A helix surface that changes character every few residues is awkward to bind. Acidic side chains sit close to basic ones, alanines and glycine give little to grip, and prolines in the flanking loops offer small greasy patches. A binder has to cover the greasy parts and still answer the charges. That was the problem posed by this site on catechol 2,3-dioxygenase, a bacterial enzyme that splits the ring of catechol. Nothing here was tested in the laboratory: the structures, and every effect on binding, are a model's predictions.

Target sequence: MGFTIDRVDHIVINCSDLDATVAWYQRVLGLEREEFAYGEHTHVALKYGRQKFNVRPTGTAHWWSVDNDTPGTLDICLISTDPIEAVVGHLKACGVEIAKGPVAQIGALGPMTSVYFYDPDHNLIEVAVYP

Starting binder, a minibinder of 94 residues: GSLVKISKEVFEKILKILIEAAKEQGKEVKYEELNGYIIVYAENLELSEEDEEEIKEILKEELGEEYKIKQPVLIVKVDEDGFKVESVYVRILN

In silico complex, binder last:
Amino acid sequence: MGFTIDRVDHIVINCSDLDATVAWYQRVLGLEREEFAYGEHTHVALKYGRQKFNVRPTGTAHWWSVDNDTPGTLDICLISTDPIEAVVGHLKACGVEIAKGPVAQIGALGPMTSVYFYDPDHNLIEVAVYP
Amino acid sequence: GSLVKISKEVFEKILKILIEAAKEQGKEVKYEELNGYIIVYAENLELSEEDEEEIKEILKEELGEEYKIKQPVLIVKVDEDGFKVESVYVRILN
């Protein structure tokens, strides 16, 4: 074996509206907005922990990416260290509809409790808490 | 985490601010039970800068630290039988 993967560094989110998407993630998930240079262009990221999302408007010609950049095709699980009841309360306060949960699930480290909801482009967001 | 334990006196002060802010925006404070907790919130409430500062000062006086408050959620933990309040909390987020 010639190398080892350590972790996910970032994922690209393809969106229909950059400003609306960034604002939603900042408000609903508390992610940190960061601008970074990409050649002569400025791109936007949403940071959390040791990872980030790079937010890409669909059809951005200078941004070489996937063949299918349709918004709403992402399904992600994010881990919170807060009690699931606090997560639920925050989502409700934000006016975010909970599509499913709280419900028991099996994550990468074993049993966890999950709630599911959609972002503005209908990407499926799961927030989960380990015991 | 973002869940901060507070006294019942502080809980009541913040609840009053939440109720008044909700009323001014034509919104309601809701109470919902989940897993032995009562979650108290108002959907899409926009606190004024004045209200945010007031809550920050209340928490600083009680806890000795500055907290940023945008959409306060109050949480009441009740005992196993559901009759007695064990503790109260505020959830903070930037």
């Amino acid at each position: 074996m010639g190398f080892t993967i350590d972790r996910v560094d970032h994922i690209v989110i393809n969106c229909s509206d950059l400003d609306a998407t960034v604002a939603w993630y900042q408000r609903v998930l508390g992610l940190e907005r960061e601008e970074f240079a990409y050649g002569e262009h400025t791109h936007v990221a949403l940071k959390y922990g040791r990872q980030k999302f790079n937010v890409r408007p669909t059809g951005t010609a200078h941004w070489w990416s996937v063949d299918n950049d349709t918004p709403g095709t992402l399904d992600i699980c994010l881990i919170s260290t807060d009690p699931i009841e606090a997560v639920v309360g925050h989502l409700k306060a934000c006016g975010v509809e909970i599509a499913k949960g709280p419900v028991a699930q099996i994550g990468a480290l074993g049993p966890m409790t999950s709630v599911y909801f959609y972002d503005p482009d209908h990407n499926l967001i799961e927030v989960a808490v380990y015991p | 985490g973002s869940l901060v334990k507070i006294s019942k006196e502080v809980f009541e002060k913040i609840l009053k601010i939440l109720i008044e802010a909700a009323k001014e925006q034509g919104k309601e404070v809701k109470y919902e039970e989940l897993n032995g907790y009562i979650i108290v919130y108002a959907e899409n409430l926009e606190l004024s800068e004045e209200d945010e500062e007031e809550i920050k000062e209340i928490l600083k006086e009680e806890l000795g630290e500055e907290y940023k408050i945008k959409q306060p959620v109050l949480i009441v933990k009740v005992d196993e039988d559901g009759f007695k309040v064990e503790s109260v909390y505020v959830r903070i987020l930037n």

The target's site ran along a helix holding Glu85, Ala86, Val88, Gly89, His90, Lys92 and Ala93, with Asp82, Pro83, Gly95 and Pro102 in nearby loops. In the starting model, the binder's Leu3 covered Pro83 and Ala86, its Glu32 formed a salt bridge with Lys92, and its Tyr41 lay against Lys92 and Ala93. This design was the first parent.

The first mutant combined N44P and R91K. In the parent, the binder's loop residue Asn44 paired backbone to backbone with the target's Ala93. Arg91, on the last strand, made a salt bridge with Asp82, bonded to the backbone of Ala86 and packed against Ala86 and His90. The pair was predicted to be severely damaging, and the parent stayed. The model could not place the mutant reliably, so no new contacts can be read. Proline stiffens a backbone and may have disturbed the pairing at Ala93, but the two edits were not separated.

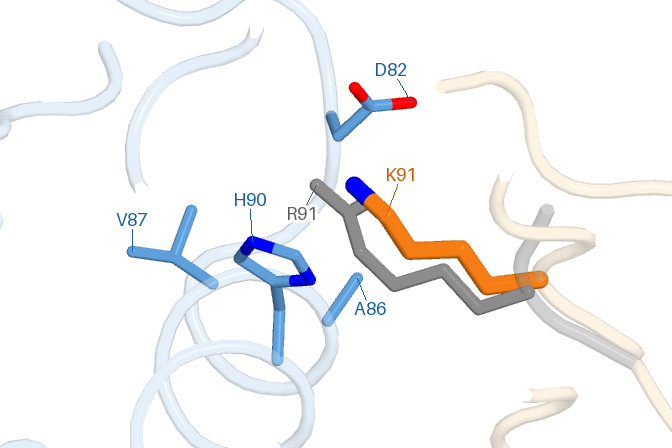
Close-up of R91K, old side chain gray and new one orange, with the target's Asp82, Ala86, Val87 and His90 in blue. Dashes in these pictures mark polar contacts in a single prediction; the text follows the consensus of the predictions, so the two can differ.

The next mutant carried L34Q. Leu34, on the binder's second strand, rested on the target's Glu85, Val88 and Pro102. The mutant was predicted to bind far more weakly, and the parent was kept. Its pose was too uncertain to interpret. A plausible reason is that glutamine put a polar group where a greasy one had covered Val88 and Pro102.

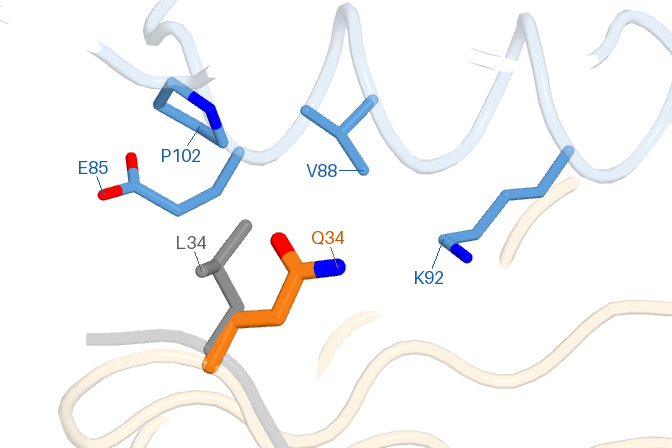
Close-up of L34Q, laid onto the earlier design's pose, with the target's Glu85, Val88, Lys92 and Pro102.

Then came G1L, at the binder's first residue, where glycine only grazed the target's Asp82. The edit was predicted to be tolerated, with binding about level, and the parent was not replaced. Leu1 now packed against the target's Leu29 and His90, while the binder's Leu93 let go of His90. One greasy contact may simply have been traded for another.

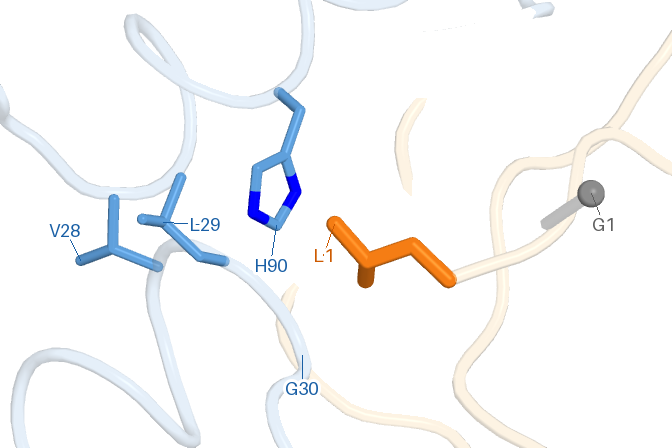
Close-up of G1L, with the old binder laid onto the new pose and the target's Val28, Leu29, Gly30 and His90.

L34I returned to Leu34 and its contacts with Glu85, Val88 and Pro102. This mutant scored below the parent, which remained in place. Ile34 still packed on Glu85 and Val88 but no longer reached Pro102. Isoleucine is as greasy as leucine but differently branched, so shape probably mattered here as well as polarity.

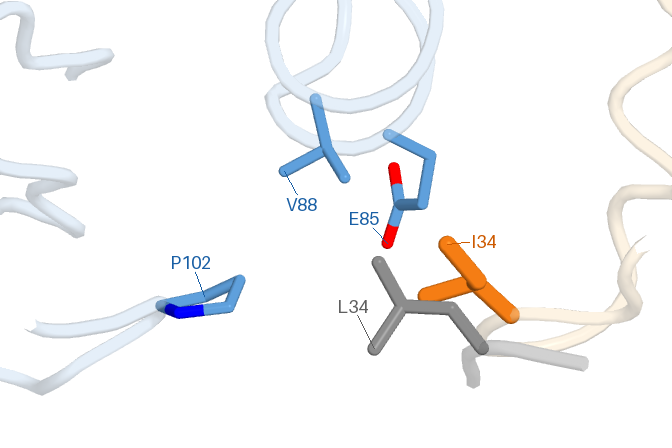
Close-up of L34I, with the target's Glu85, Val88 and Pro102.

L34D put an acid at the same position. It was predicted to be badly damaging, so the parent stood. No trustworthy pose emerged. Aspartate gives up the greasy surface, and its negative charge would probably be unwelcome near the target's Glu85.

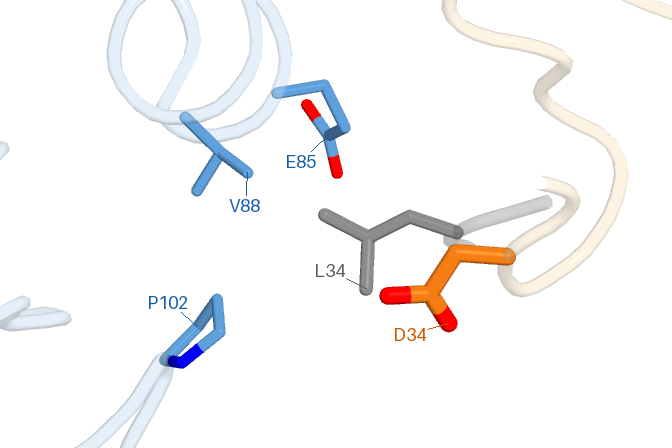
Close-up of L34D, laid onto the earlier design's pose, with the target's Glu85, Val88 and Pro102.

L45G changed a loop residue of the binder that made only slight contact with the target's Ala93. The mutant was expected to bind much worse, and the parent was retained. The model gave no dependable placement. So small a contact hardly accounts for so large an effect; glycine is very flexible, and may have loosened the loop itself.

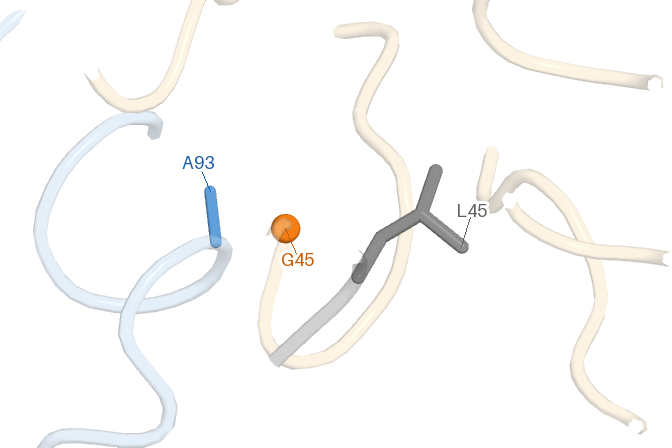
Close-up of L45G, with the target's Ala93.

G1N tried a polar side chain at the binder's first position, where glycine again just grazed Asp82. It was predicted to bind about as well as the parent, which was left unchanged. Asn1 made only light contact with the target's Thr81, Asp82 and Pro83, and Leu93 again lost His90. The chain end seemed to gain little from either a greasy or a polar side chain.

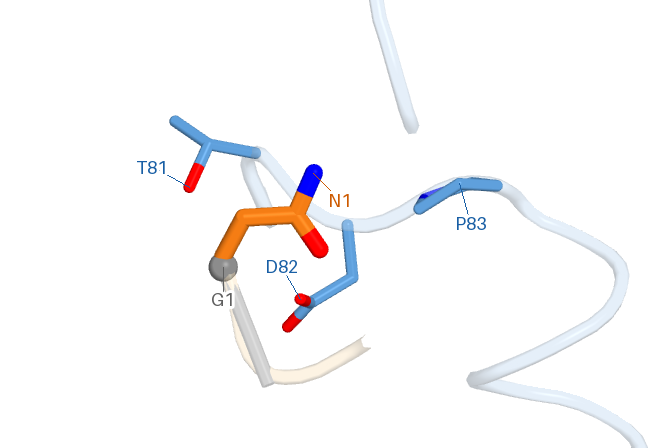
Close-up of G1N, with the target's Thr81, Asp82 and Pro83.

The following mutant joined Y37W to R91K. Tyr37, on the binder's third strand, packed on Glu85; Arg91 still had its salt bridge to Asp82, its bond to the backbone of Ala86, and its packing on Ala86 and His90. Together the edits were predicted to be advantageous, and the double mutant became the parent. Trp37 covered Pro83 as well as Glu85. Lys91 kept its packing but lost both the salt bridge and the bond. The broader aromatic surface of tryptophan may have outweighed that loss, though neither edit was modelled alone.

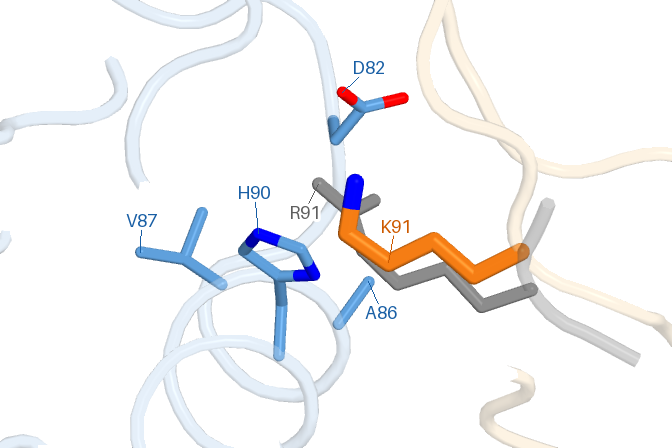
Close-up of R91K, with the target's Asp82, Ala86, Val87 and His90.

I39Y was made in that new parent. Ile39, in the middle of the third strand, packed on the target's Glu85 and Gly89. The mutant was predicted to bind more tightly, and it became the parent. Tyr39 touched Glu85, Val88, Gly89 and Lys92. Nearby, the binder's Leu34 shifted from Glu85 and Val88 onto Pro102, and the side chain of Asn35 bonded to the backbone of Pro102. The larger aromatic ring probably helped by covering more of the helix.

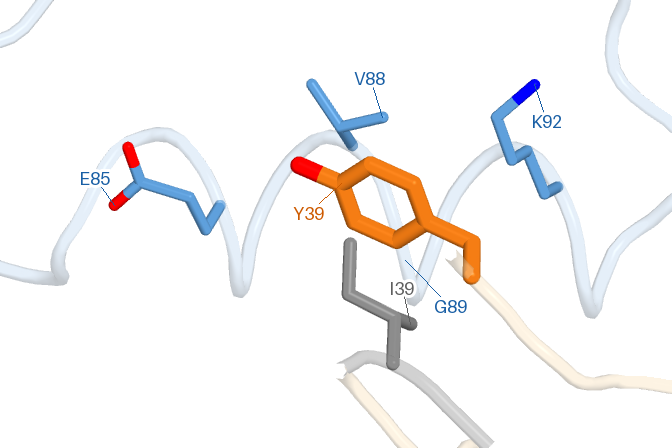
Close-up of I39Y, with the target's Glu85, Val88, Gly89 and Lys92.

N44K then replaced the binder's Asn44, whose backbone still paired with that of Ala93. The edit was predicted to hurt badly, and the parent was kept. With no reliable pose, the cause is open; the longer, charged lysine may have fitted the loop poorly.

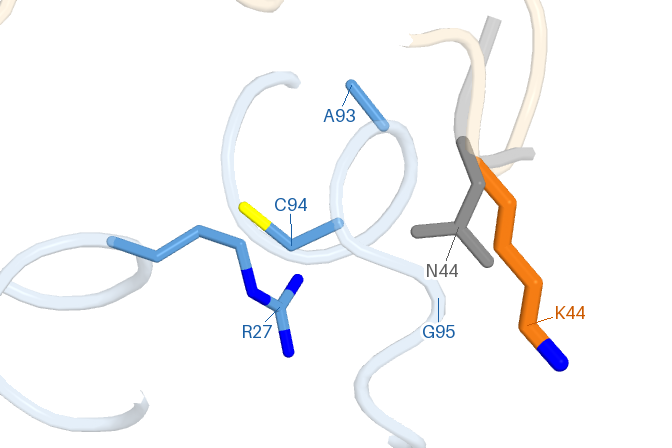
Close-up of N44K, with the target's Arg27, Ala93, Cys94 and Gly95.

A double mutant paired E43D with N44F. Glu43 packed on the target's Gly95, next to Asn44 and its backbone pairing with Ala93. This mutant scored far below the parent, which stayed. Its placement was again unclear. Aspartate is shorter than glutamate and phenylalanine is bulky and greasy, but the result cannot be assigned to either.

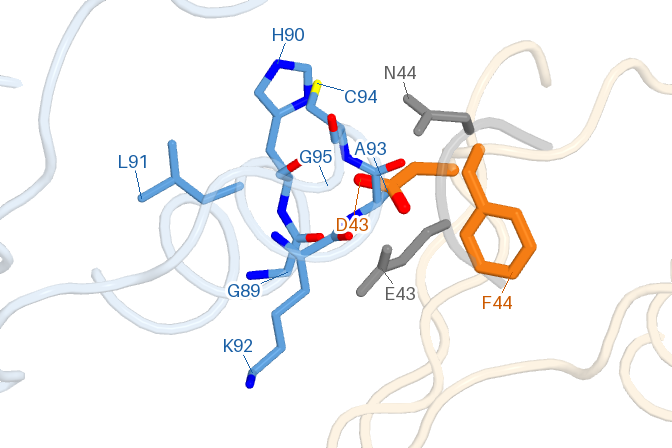
Close-up of E43D and N44F, laid onto the earlier design's pose, with the target's residues from Gly89 to Gly95.

N44K came back with I75L. Asn44 held its backbone pairing with Ala93, while Ile75, on the binder's fourth strand, made only faint contact with Glu85. The pair was predicted to bind more weakly, and the parent remained. This time the pose was readable: Lys44 kept the backbone pairing and packed on Gly95, and Leu75 packed on Ala86. However, the bonds from Asn35 and Gln71 to the backbones of Pro102 and Ala93 were gone. Those losses may have outweighed the added packing.

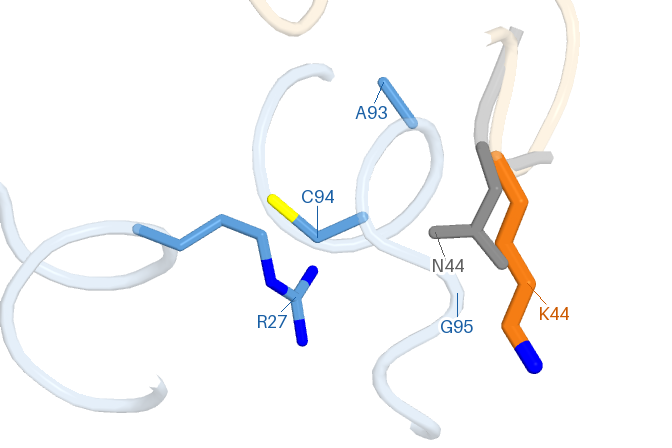
Close-up of N44K, with the target's Arg27, Ala93, Cys94 and Gly95.

K70Y altered a loop residue of the binder that had no lasting contact with the target. The mutant was expected to bind worse, and the parent held. Tyr70 made no lasting contact either, but the binder's Ser2 lost its side-chain bond to Asp82 and Asn35 lost its bond to the backbone of Pro102. Why an edit at position 70 should disturb them is not evident from the contacts.

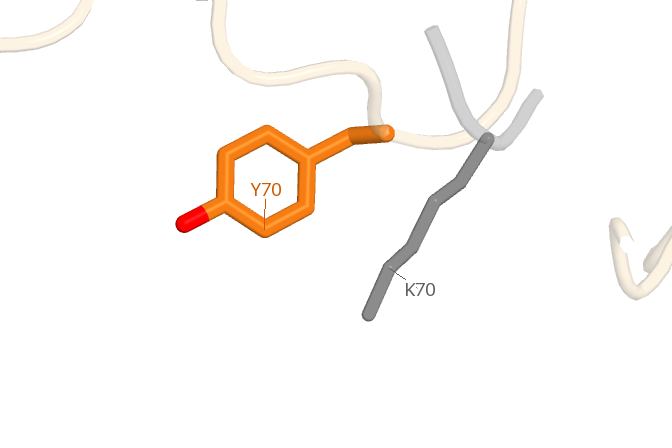
Close-up of K70Y, where no target residue is close enough to be drawn.

Another double mutant set N44K beside L93I. Asn44 was still paired with Ala93; Leu93, near the binder's end, had no steady contact in this parent. The combination was predicted to be strongly damaging, and the parent was unchanged. No confident contacts could be assigned. The result resembled that of N44K alone, but the part played by L93I stayed hidden.

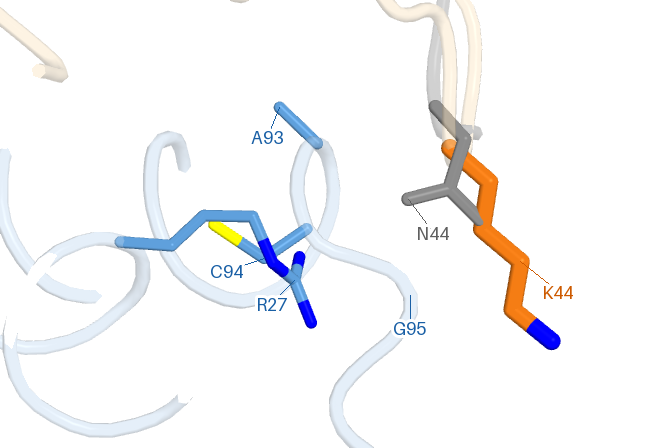
Close-up of N44K, with the target's Arg27, Ala93, Cys94 and Gly95.

Y41W and I75T were modelled together. The binder's Tyr41 packed on Lys92, and Ile75 faintly touched Glu85. The mutant was predicted to bind far more weakly, leaving the parent in place. Trp41 still packed on Lys92 and even gained a bond to its backbone, while Thr75 touched Glu85 as faintly as before. Lys91 lost its packing on Ala86, which seems too little to explain the size of the drop.

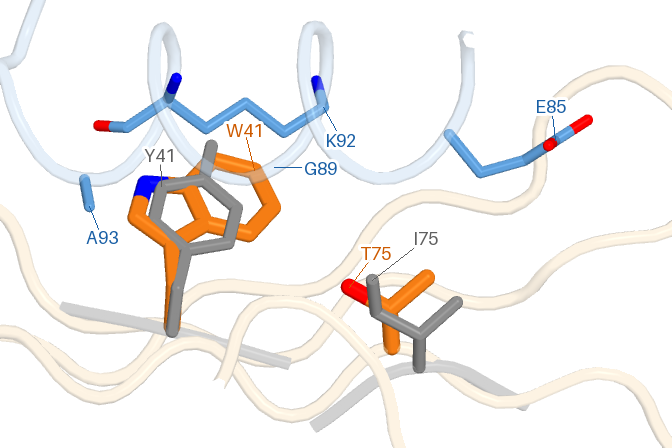
Close-up of Y41W and I75T, with the target's Glu85, Gly89, Lys92 and Ala93.

E65K and L93I were also combined. Neither Glu65, a loop residue of the binder, nor Leu93 had a steady contact with the target. The pair was predicted to bind better, and it became the parent. Neither new side chain settled against the target, so the contacts do not explain the gain, and the credit cannot be divided.

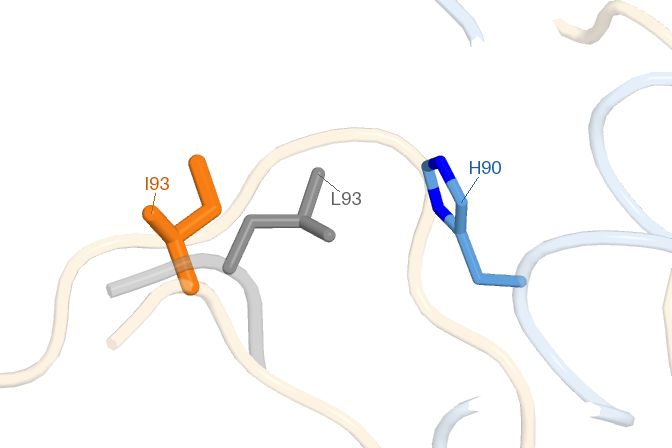
Close-up of L93I, with the target's His90.

That last parent was the overall best, predicted to bind far better than the starting design. It carried Y37W, I39Y, E65K, R91K and L93I.

Final binder: GSLVKISKEVFEKILKILIEAAKEQGKEVKYEELNGWIYVYAENLELSEEDEEEIKEILKEELGKEYKIKQPVLIVKVDEDGFKVESVYVKIIN

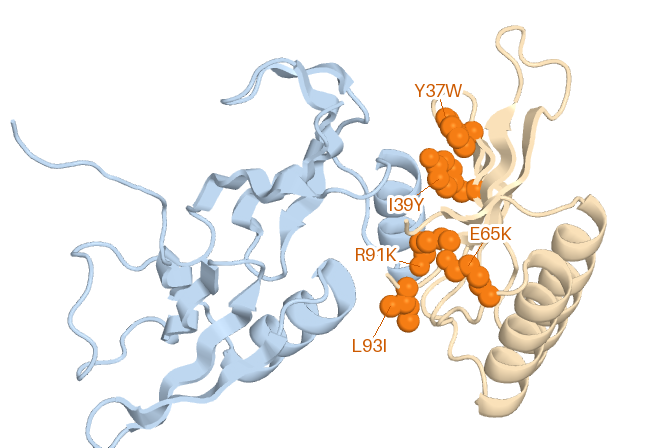
The whole final complex, target pale blue and binder pale orange, with the side chains that differ from the start as orange spheres.

The predictions favored a binder that laid broad aromatic side chains on the target's helix. Tyrosine at position 39 has the clearest support, since it was modelled alone and spread over Glu85, Val88, Gly89 and Lys92. Tryptophan at 37 looked useful beside Glu85, but it arrived with lysine at 91, so its own share is unknown. That pairing also suggests that arginine's salt bridge to Asp82 could be given up when other contacts improved.

Position 34 wanted leucine: isoleucine was predicted to be worse, and glutamine and aspartate far worse. Position 44 favored asparagine near Ala93. Lysine failed there alone and in two combinations, while proline and phenylalanine failed only in company. Leucine at 45 and lysine at 70 were also best left alone, despite touching the target little or not at all. Tyrosine at 41 is the safer choice over Lys92, though tryptophan was modelled only together with I75T. Position 1 was permissive, and the gain from E65K with L93I remains unexplained.

In the final model, Glu32 also met Lys92 with opposite charge, Leu3 covered Pro83 and Ala86, and Ser2 and Asn94 bonded to Asp82. These residues were never varied, so they are reasonable to keep but unproven. The things to avoid are polar or acidic groups at position 34, substitutions at 44, and the assumption that an extra contact must mean tighter predicted binding.